Biochemist: The surface in question is a patch of strands and neighbouring loops on the phage head-tail joining protein from Paracoccaceae. Our binder is a helical minibinder of 71 residues.

The target reads: MSPRLTRPLVLEQEVRQPDGSGGYTGSWEALGTLWAEVRPGSGAARDRAGLASLQQRLKITVRGASQGAESRPQPGQRFRDDARIYLIDAVQESDASGRYLLCRAREEVLA

The starting binder reads: MRKEELIKRASELMEILKALNEILFEIDDLLEKYPNDKEVQKELEKIKKKVLKVEKGLQKEYQRVQKEIKQ

Backbone model:
């Protein structure tokens, strides 16, 4: 059964830039918008009792990209959905023919 | 281009991208339904490539418009 890729998420990559004092500042650049299916992850979500707010592991499925595509998700990148941020922990092919990628992600904790 | 015109353009592009995404859903569903039918696979992959090419172009334009909105 094909996943339902109905949510547009912006894939972002951290860009570090020199700040002129020997250090670096970081920002996030958009690499592209991907249609995604967002599902709860296999780890138990403890979102009802935790003061650390929602720390939810997510399975984010996107269409598999052809080789070398700029918008192919990688660990360390993130998805953005307006104000919500999903940090990508791992990426794997979800099917034998490579039509889809499964991204294991975490929603960023908002204090 | 004025910011309000850019916002309208982005909305129009997103509506087109949503329509292409629905077409891609239908193609992928058929590819999965007939996984061993070589003719179905061949023809749908050909159509899918054409749709993805159009989507890629519109995605670049959408990203460019969004970048200008943030300036």
């Amino acid at each position: 059964m094909s996943p339902r890729l109905t949510r547009p998420l912006v894939l972002e990559q951290e860009v570090r830039q020199p700040d002129g004092s020997g250090g670096y500042t970081g920002s996030w650049e958009a690499l592209g918008t991907l249609w995604a299916e967002v599902r709860p992850g296999s780890g138990a979500a403890r979102d009802r009792a935790g003061l650390a707010s929602l720390q939810q592991r997510l399975k984010i499925t996107v269409r598999g990209a052809s080789q070398g595509a700029e918008s192919r998700p990688q660990p360390g990148q993130r998805f953005r959905d307006d104000a919500r941020i999903y940090l990508i922990d791992a990426v794997q092919e979800s099917d034998a023919s490579g039509r889809y990628l499964l991204c294991r992600a975490r929603e960023e904790v908002l204090a | 281009m004025r910011k309000e015109e850019l916002i309208k353009r982005a909305s129009e592009l997103m509506e087109i991208l949503k329509a292409l995404n629905e077409i891609l859903f239908e193609i992928d569903d058929l590819l999965e339904k007939y996984p061993n039918d070589k003719e179905v696979q061949k023809e749908l992959e050909k159509i899918k490539k054409k749709v993805l090419k159009v989507e890629k172009g519109l995605q670049k334009e959408y990203q460019r418009v969004q970048k200008e909105i943030k300036q």

Structural biologist: All the structures and outcomes here are computed predictions, untested by experiment. Each variant is built on, and compared with, the best design so far, our baseline.

Biochemist: True or false: M14F+Q63L would boost the binder's predicted affinity.

Structural biologist: True, predicted affinity rises sharply, and this becomes the baseline. The starting binder has no dependable placement. Now its Phe14, in helix 1, rests against target Pro8 and Trp35, while its Leu63, in helix 2, meets target Ala30 and Leu31. Both plausibly bury nonpolar surface, but neither earns the credit alone.

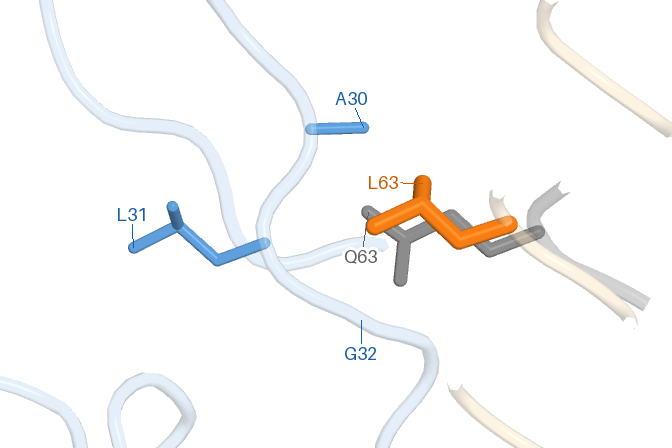
Q63L beside target Ala30, Leu31 and Gly32, with the old side chain gray, the new one orange and target residues blue. Throughout, dashed lines are the polar contacts of just the one model drawn; the text counts only contacts that most of the models share.

Biochemist: Is the Q59K variant predicted to be the better binder?

Structural biologist: No, predicted far worse. Binder Gln59 lies against target Thr33 and hydrogen-bonds to its backbone. With lysine the docking becomes uncertain, and the contacts don't say why.

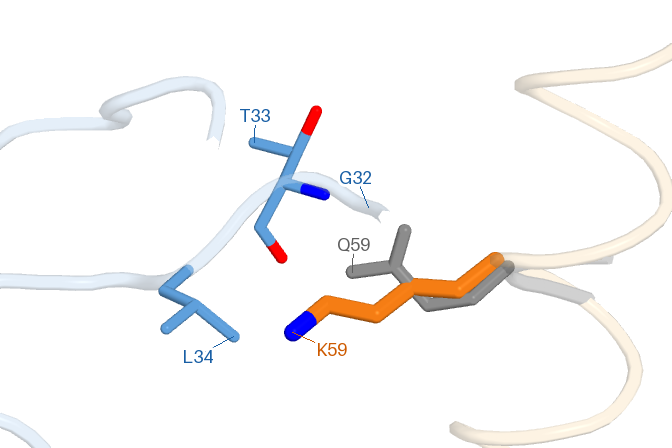
Q59K laid onto the earlier design's pose, near target Gly32, Thr33 and Leu34.

Biochemist: True or false: D28I weakens the modelled binding.

Structural biologist: True, it is predicted to be much weaker. Binder Asp28 forms a salt bridge with target Arg63. Isoleucine cannot pair with that charge, which may explain why no convincing complex emerges.

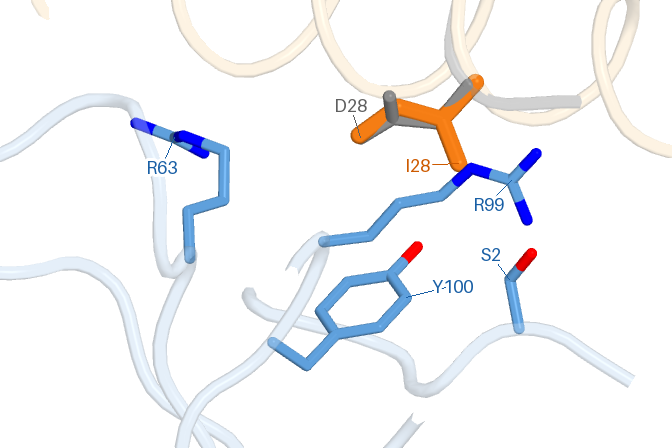
D28I with target Ser2, Arg63, Arg99 and Tyr100.

Biochemist: Should L24H go into an affinity-maturation round?

Structural biologist: No; it is predicted to undermine binding. Binder Leu24 and its histidine replacement both lean on target Arg63. Perhaps leucine suits the arginine's hydrocarbon stem better than a polar ring does.

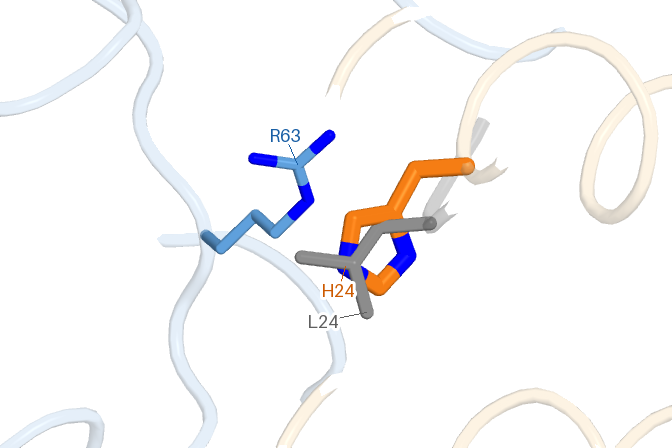
L24H beside target Arg63.

Biochemist: Does Q41D+E45W retain less predicted affinity than the baseline?

Structural biologist: Yes, it is computed to retain less. Target Arg99 has a hydrogen bond to binder Gln41 and a salt bridge to binder Glu45. Neither replacement keeps a lasting contact, so the cost may come from leaving that arginine without either partner.

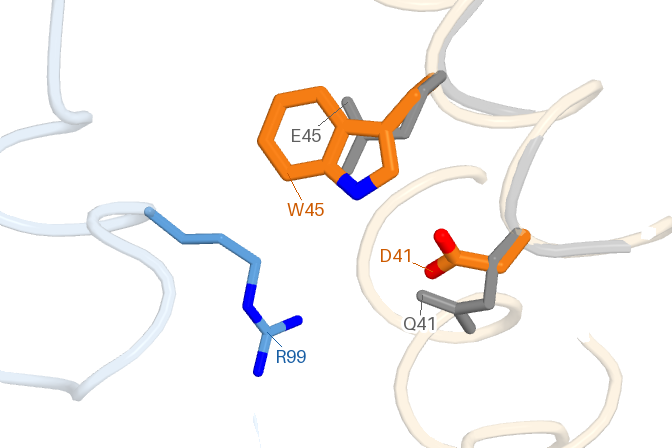
Q41D+E45W with target Arg99.

Biochemist: Does F14L+E32A+Q59T make this a better binder?

Structural biologist: No, a far worse one in the prediction, with no reliable placement. The binder gives up Phe14 against target Pro8 and Trp35, Glu32's hydrogen bonds to target Met1 and Ser2, and Gln59's bond to target Thr33. All the replacements are smaller, but their effects can't be separated.

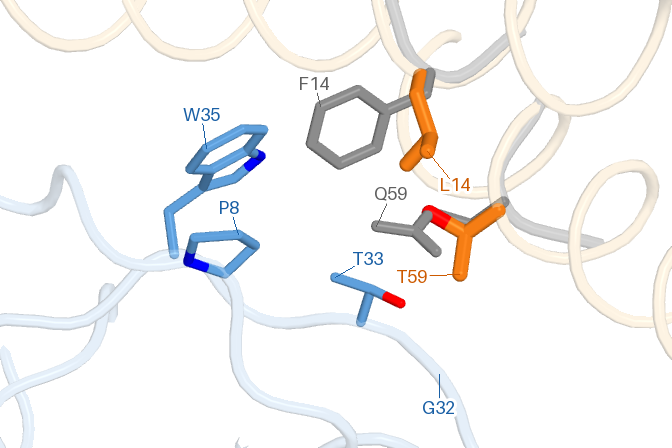
F14L+Q59T laid onto the earlier design's pose, with target Pro8, Gly32, Thr33 and Trp35.

Biochemist: True or false: N21Y+L24Y would raise the computed affinity.

Structural biologist: False; computed affinity falls steeply, and the binding mode is unresolved. Binder Asn21 touches target Trp35 and hydrogen-bonds to the target's Leu5 backbone and Arg63, where binder Leu24 also rests. Two bulky tyrosines probably crowd this spot and disrupt its hydrogen bonds.

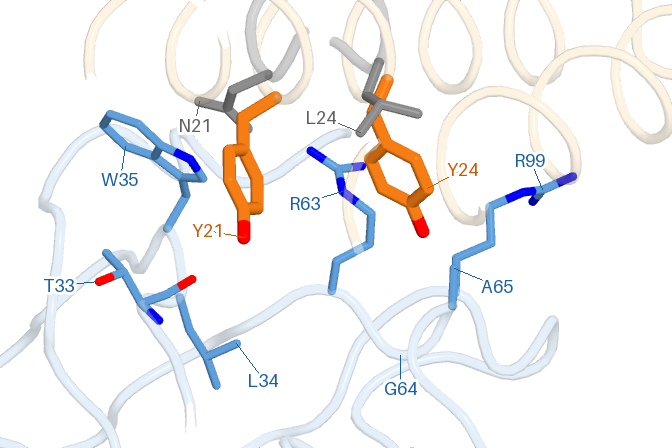
N21Y+L24Y laid onto the earlier design's pose, near target residues including Trp35 and Arg63.

Biochemist: Is E45D predicted to give the better binder?

Structural biologist: No, predicted comparable, so the binder keeps Glu45. The shorter aspartate loses the salt bridge to target Arg99, suggesting that this bridge alone is dispensable.

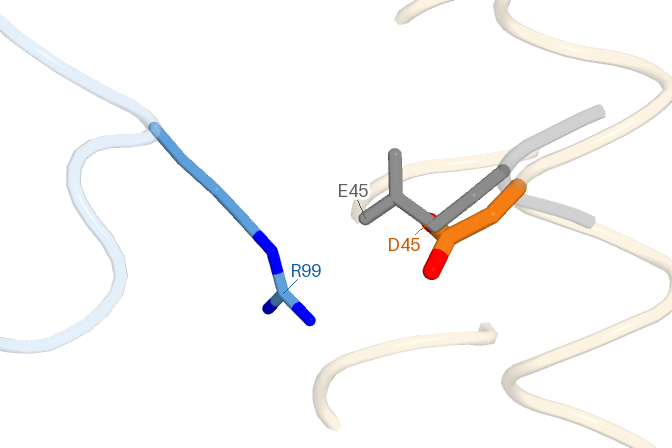
E45D with target Arg99.

Biochemist: True or false: D28E is expected to make a weaker binder.

Structural biologist: False, it is predicted to be stronger and becomes the baseline. Both acids pair with target Arg63, but glutamate's extra methylene may give a more comfortable reach. Binder Lys48 also no longer sits near that arginine, possibly easing repulsion, while binder Phe25 loses contact with target Arg4.

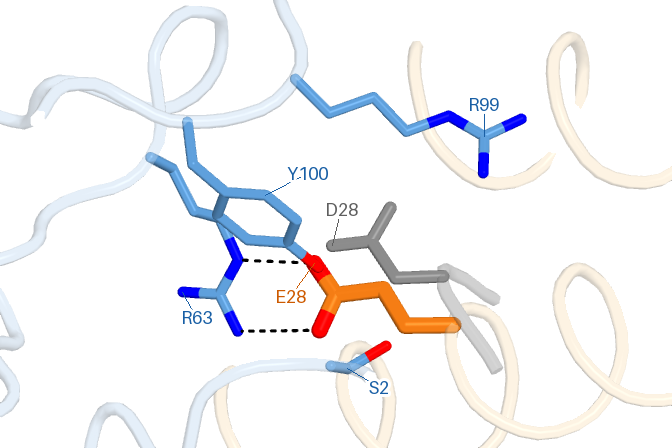
D28E among target Ser2, Arg63, Arg99 and Tyr100.

Biochemist: Should E28D+E32D+Q41M go forward?

Structural biologist: No; modelled binding suffers. Binder Asp28 still pairs with target Arg63, and binder Asp32 gains a bridge to target Arg99 but lacks glutamate's bonds to the target's Met1 and Ser2 backbone. Binder positions 41 and 45 let go of Arg99, binder Phe25 loses packing, and binder Lys48 again nears Arg63. No single cause stands out.

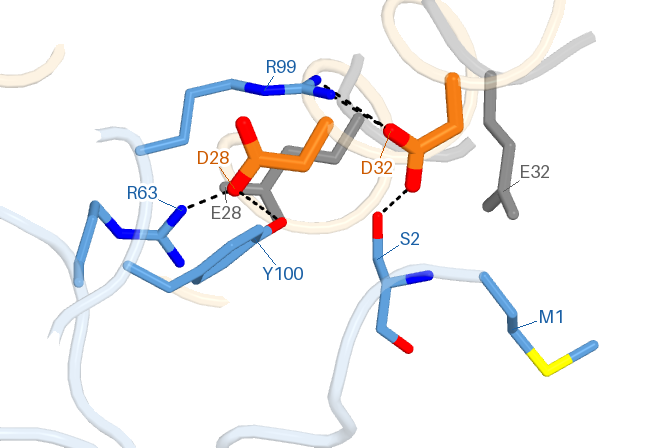
E28D+E32D with target Met1, Ser2, Arg63, Arg99 and Tyr100.

Biochemist: Does F25H+Q59H+K67L retain less modelled affinity than the baseline?

Structural biologist: Yes, far less is predicted, and the binder has no clear position. It gives up Phe25's packing against target Leu5 and Thr6, Gln59's bond to target Thr33, and Lys67's salt bridge to target Glu29. Any of those losses could contribute.

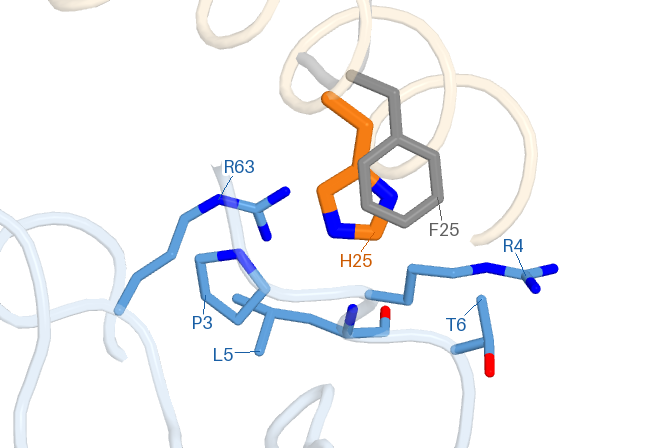
F25H laid onto the earlier design's pose, near target Pro3, Arg4, Leu5, Thr6 and Arg63.

Biochemist: Does K48Y improve the binder?

Structural biologist: Yes, it does in the prediction, and it joins the baseline. Binder Lys48 has no persistent target contact, whereas tyrosine lies against target Arg99. Aromatic rings pair well with arginine, and removing a positive charge near this basic patch may also help. Binder Gln41 loses its hydrogen bond to Arg99 in the exchange.

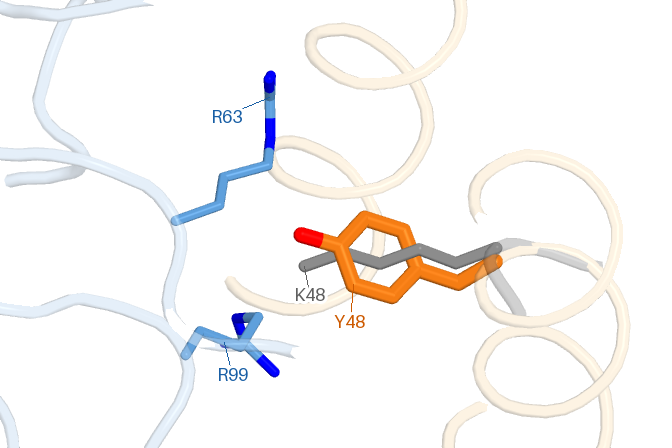
K48Y with target Arg63 and Arg99.

Biochemist: True or false: F25M+L52K+K56A would boost predicted affinity.

Structural biologist: True, predicted affinity goes up, and all three substitutions carry forward. Binder Met25 covers target Arg4, Leu5 and Thr6, as phenylalanine does in the preceding baseline. Binder position 52 still only grazes target Arg63, and position 56 loses a faint touch on target Ser66. The benefit may be indirect: binder Glu28 gains a backbone hydrogen bond to target Ser2 and contact with target Arg99.

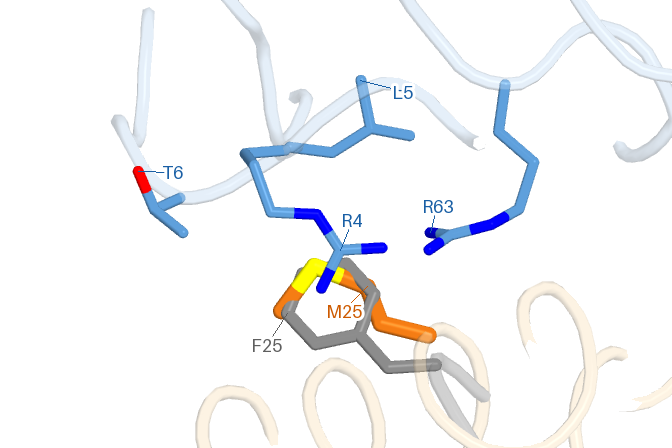
F25M beside target Arg4, Leu5, Thr6 and Arg63.

Biochemist: On this baseline, is Q59K predicted to be the better binder?

Structural biologist: No, predicted comparable, so binder Gln59 stays. Lysine keeps the hydrogen bond to the target's Thr33 backbone, while binder Leu63 and Lys67 gain contacts with target Gly32 and Ala30, respectively. Its earlier heavy cost apparently depends on the rest of the binder.

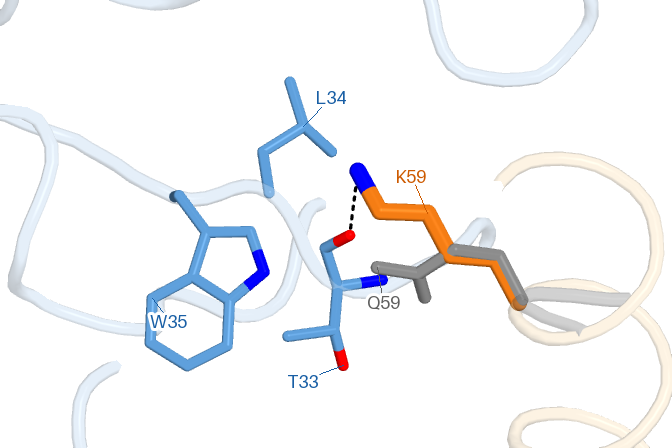
Q59K with target Thr33, Leu34 and Trp35.

Biochemist: True or false: L24W+M25K+E32Y weakens predicted binding.

Structural biologist: True, it is modelled as weaker. Binder Trp24 still meets target Arg63, but Lys25 loses methionine's packing and brings positive charge near that arginine. Binder Tyr32 touches target Met1 without glutamate's hydrogen bonds. Binder Glu28 also loses its newly gained contacts, and binder Asp29 trades a salt bridge with target Arg4 for a bond to target Ser2. Lysine is a plausible culprit, though not an isolated one.

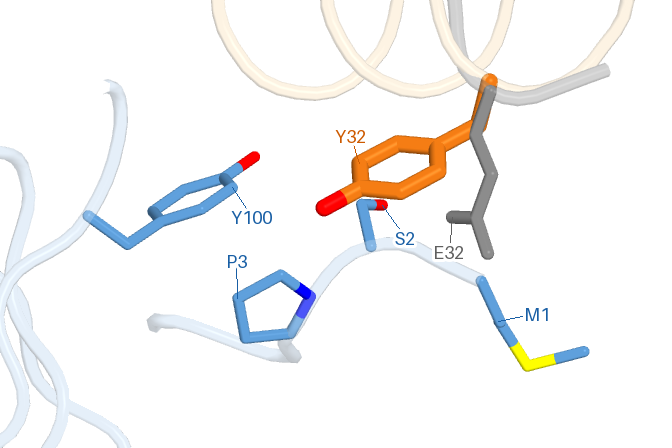
E32Y near target Met1, Ser2, Pro3 and Tyr100.

Biochemist: Should E28K+K70R go into affinity maturation?

Structural biologist: No; it is expected to undermine binding severely. Binder Lys28 still reaches target Tyr100 but loses the salt bridge to target Arg63, and binder Glu32 and Tyr48 lose contacts too. Binder position 70 goes from no stable contact to merely brushing target Ala30. Charge reversal beside the target's arginines is the likelier cause.

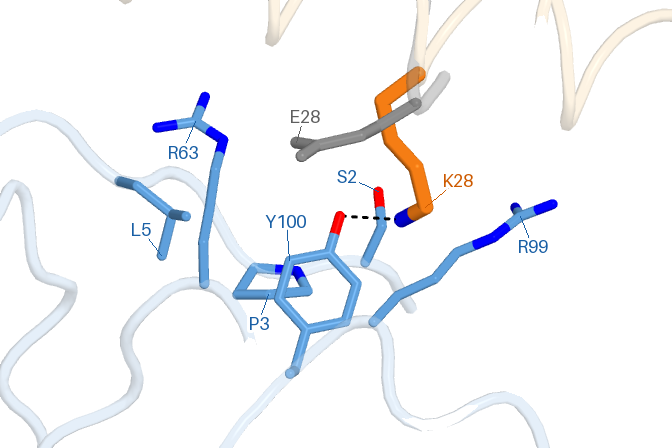
E28K among target residues including Ser2, Arg63, Arg99 and Tyr100.

Biochemist: Does P35K+K52L retain less computed affinity than the baseline?

Structural biologist: No, about the same is predicted, and the baseline stands. Binder position 35, in the loop, makes no regular target contact either way. Binder Leu52 meets target Ala65, where lysine only skims target Arg63, but binder Glu32 loses contacts with target Met1 and Ser2. Those changes may cancel, or both be minor.

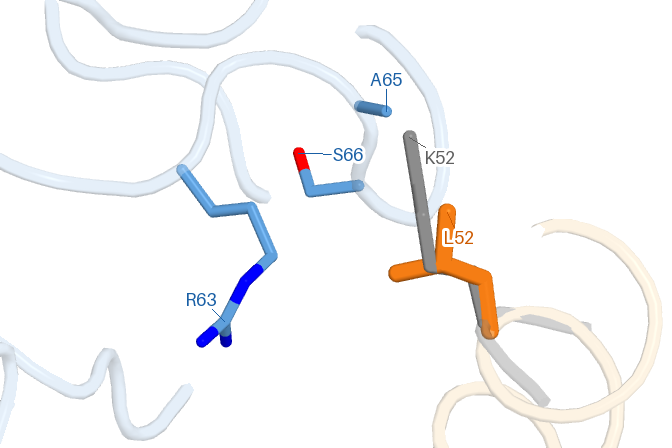
K52L beside target Arg63, Ala65 and Ser66.

Biochemist: Does K49S make this a better binder?

Structural biologist: No, it is predicted to be much the same, and isn't kept. Neither side chain engages the target consistently. Binder Glu28 loses its backbone bond to target Ser2, so that bond alone seems to matter little.

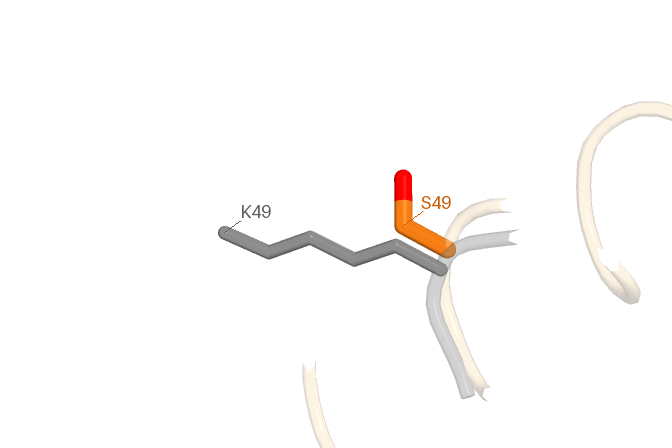
K49S, with no target residue close enough to be drawn.

Biochemist: True or false: F14K+E32Y would increase the modelled affinity.

Structural biologist: False; modelled affinity stays about level, and neither substitution is adopted. Binder Lys14 scarcely reaches target Pro8 and loses phenylalanine's contact with target Trp35. Binder Tyr32 keeps the packing and backbone bond at target Met1 but drops target Ser2, which binder Asp29 picks up. The contacts don't explain why losing the phenylalanine is tolerated.

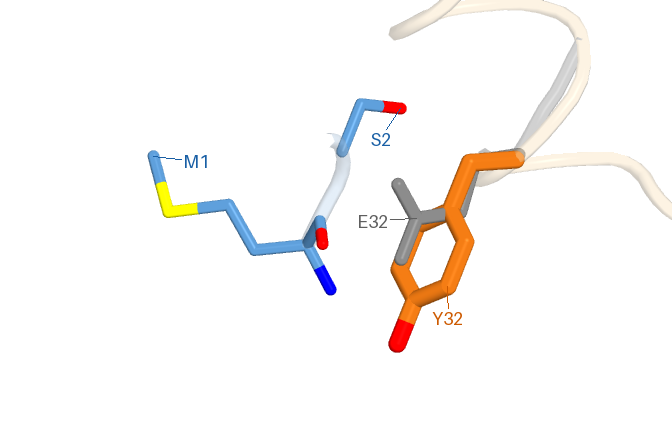
E32Y beside target Met1 and Ser2.

Biochemist: Which design comes out best overall?

Structural biologist: The one carrying M14F+F25M+D28E+K48Y+L52K+K56A+Q63L. It is predicted to bind far better than the start, with a confidently modelled interface.

Its sequence is: MRKEELIKRASELFEILKALNEILMEIEDLLEKYPNDKEVQKELEKIYKKVKKVEAGLQKEYLRVQKEIKQ

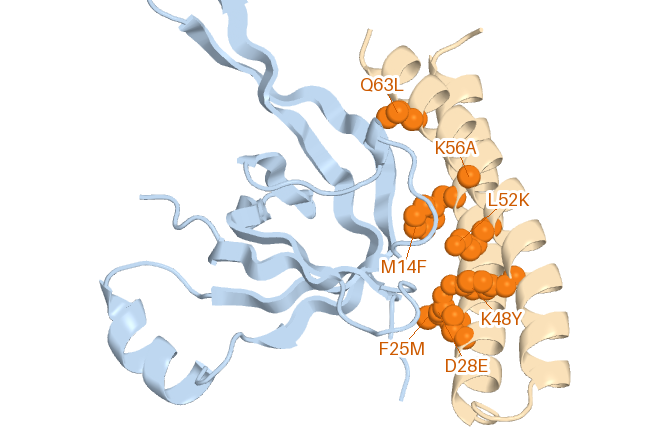
The whole final complex, with the target pale blue, the binder pale orange and side chains that differ from the start as orange spheres.

Biochemist: So what does this target want from a binder?

Structural biologist: The predictions favor acidic and nonpolar partners for its arginines. The clearest preference is an acid at binder position 28, glutamate over aspartate, facing target Arg63. Around that arginine they favor leucine at binder 24 and, less certainly, a compact hydrogen-bonding asparagine at 21. Tyrosine at binder 48 suits target Arg99, and methionine or phenylalanine at binder 25 covers target Arg4 through Thr6.

Farther along, binder Phe14 and Leu63 together are favored against target Pro8, Trp35, Ala30 and Leu31, although Phe14 is replaceable in one later combination. The binder's Asp29, Glu32, Glu45, Gln59 and Lys67 supply polar contacts, with some latitude at 32, 45 and, depending on the background, 59.

The predictions argue against isoleucine or lysine at binder 28, histidine at 24, paired tyrosines at 21 and 24, and stripping target Arg99 of its partners. Polar replacements at binder 25 also look unfavorable, though they appear only alongside other substitutions.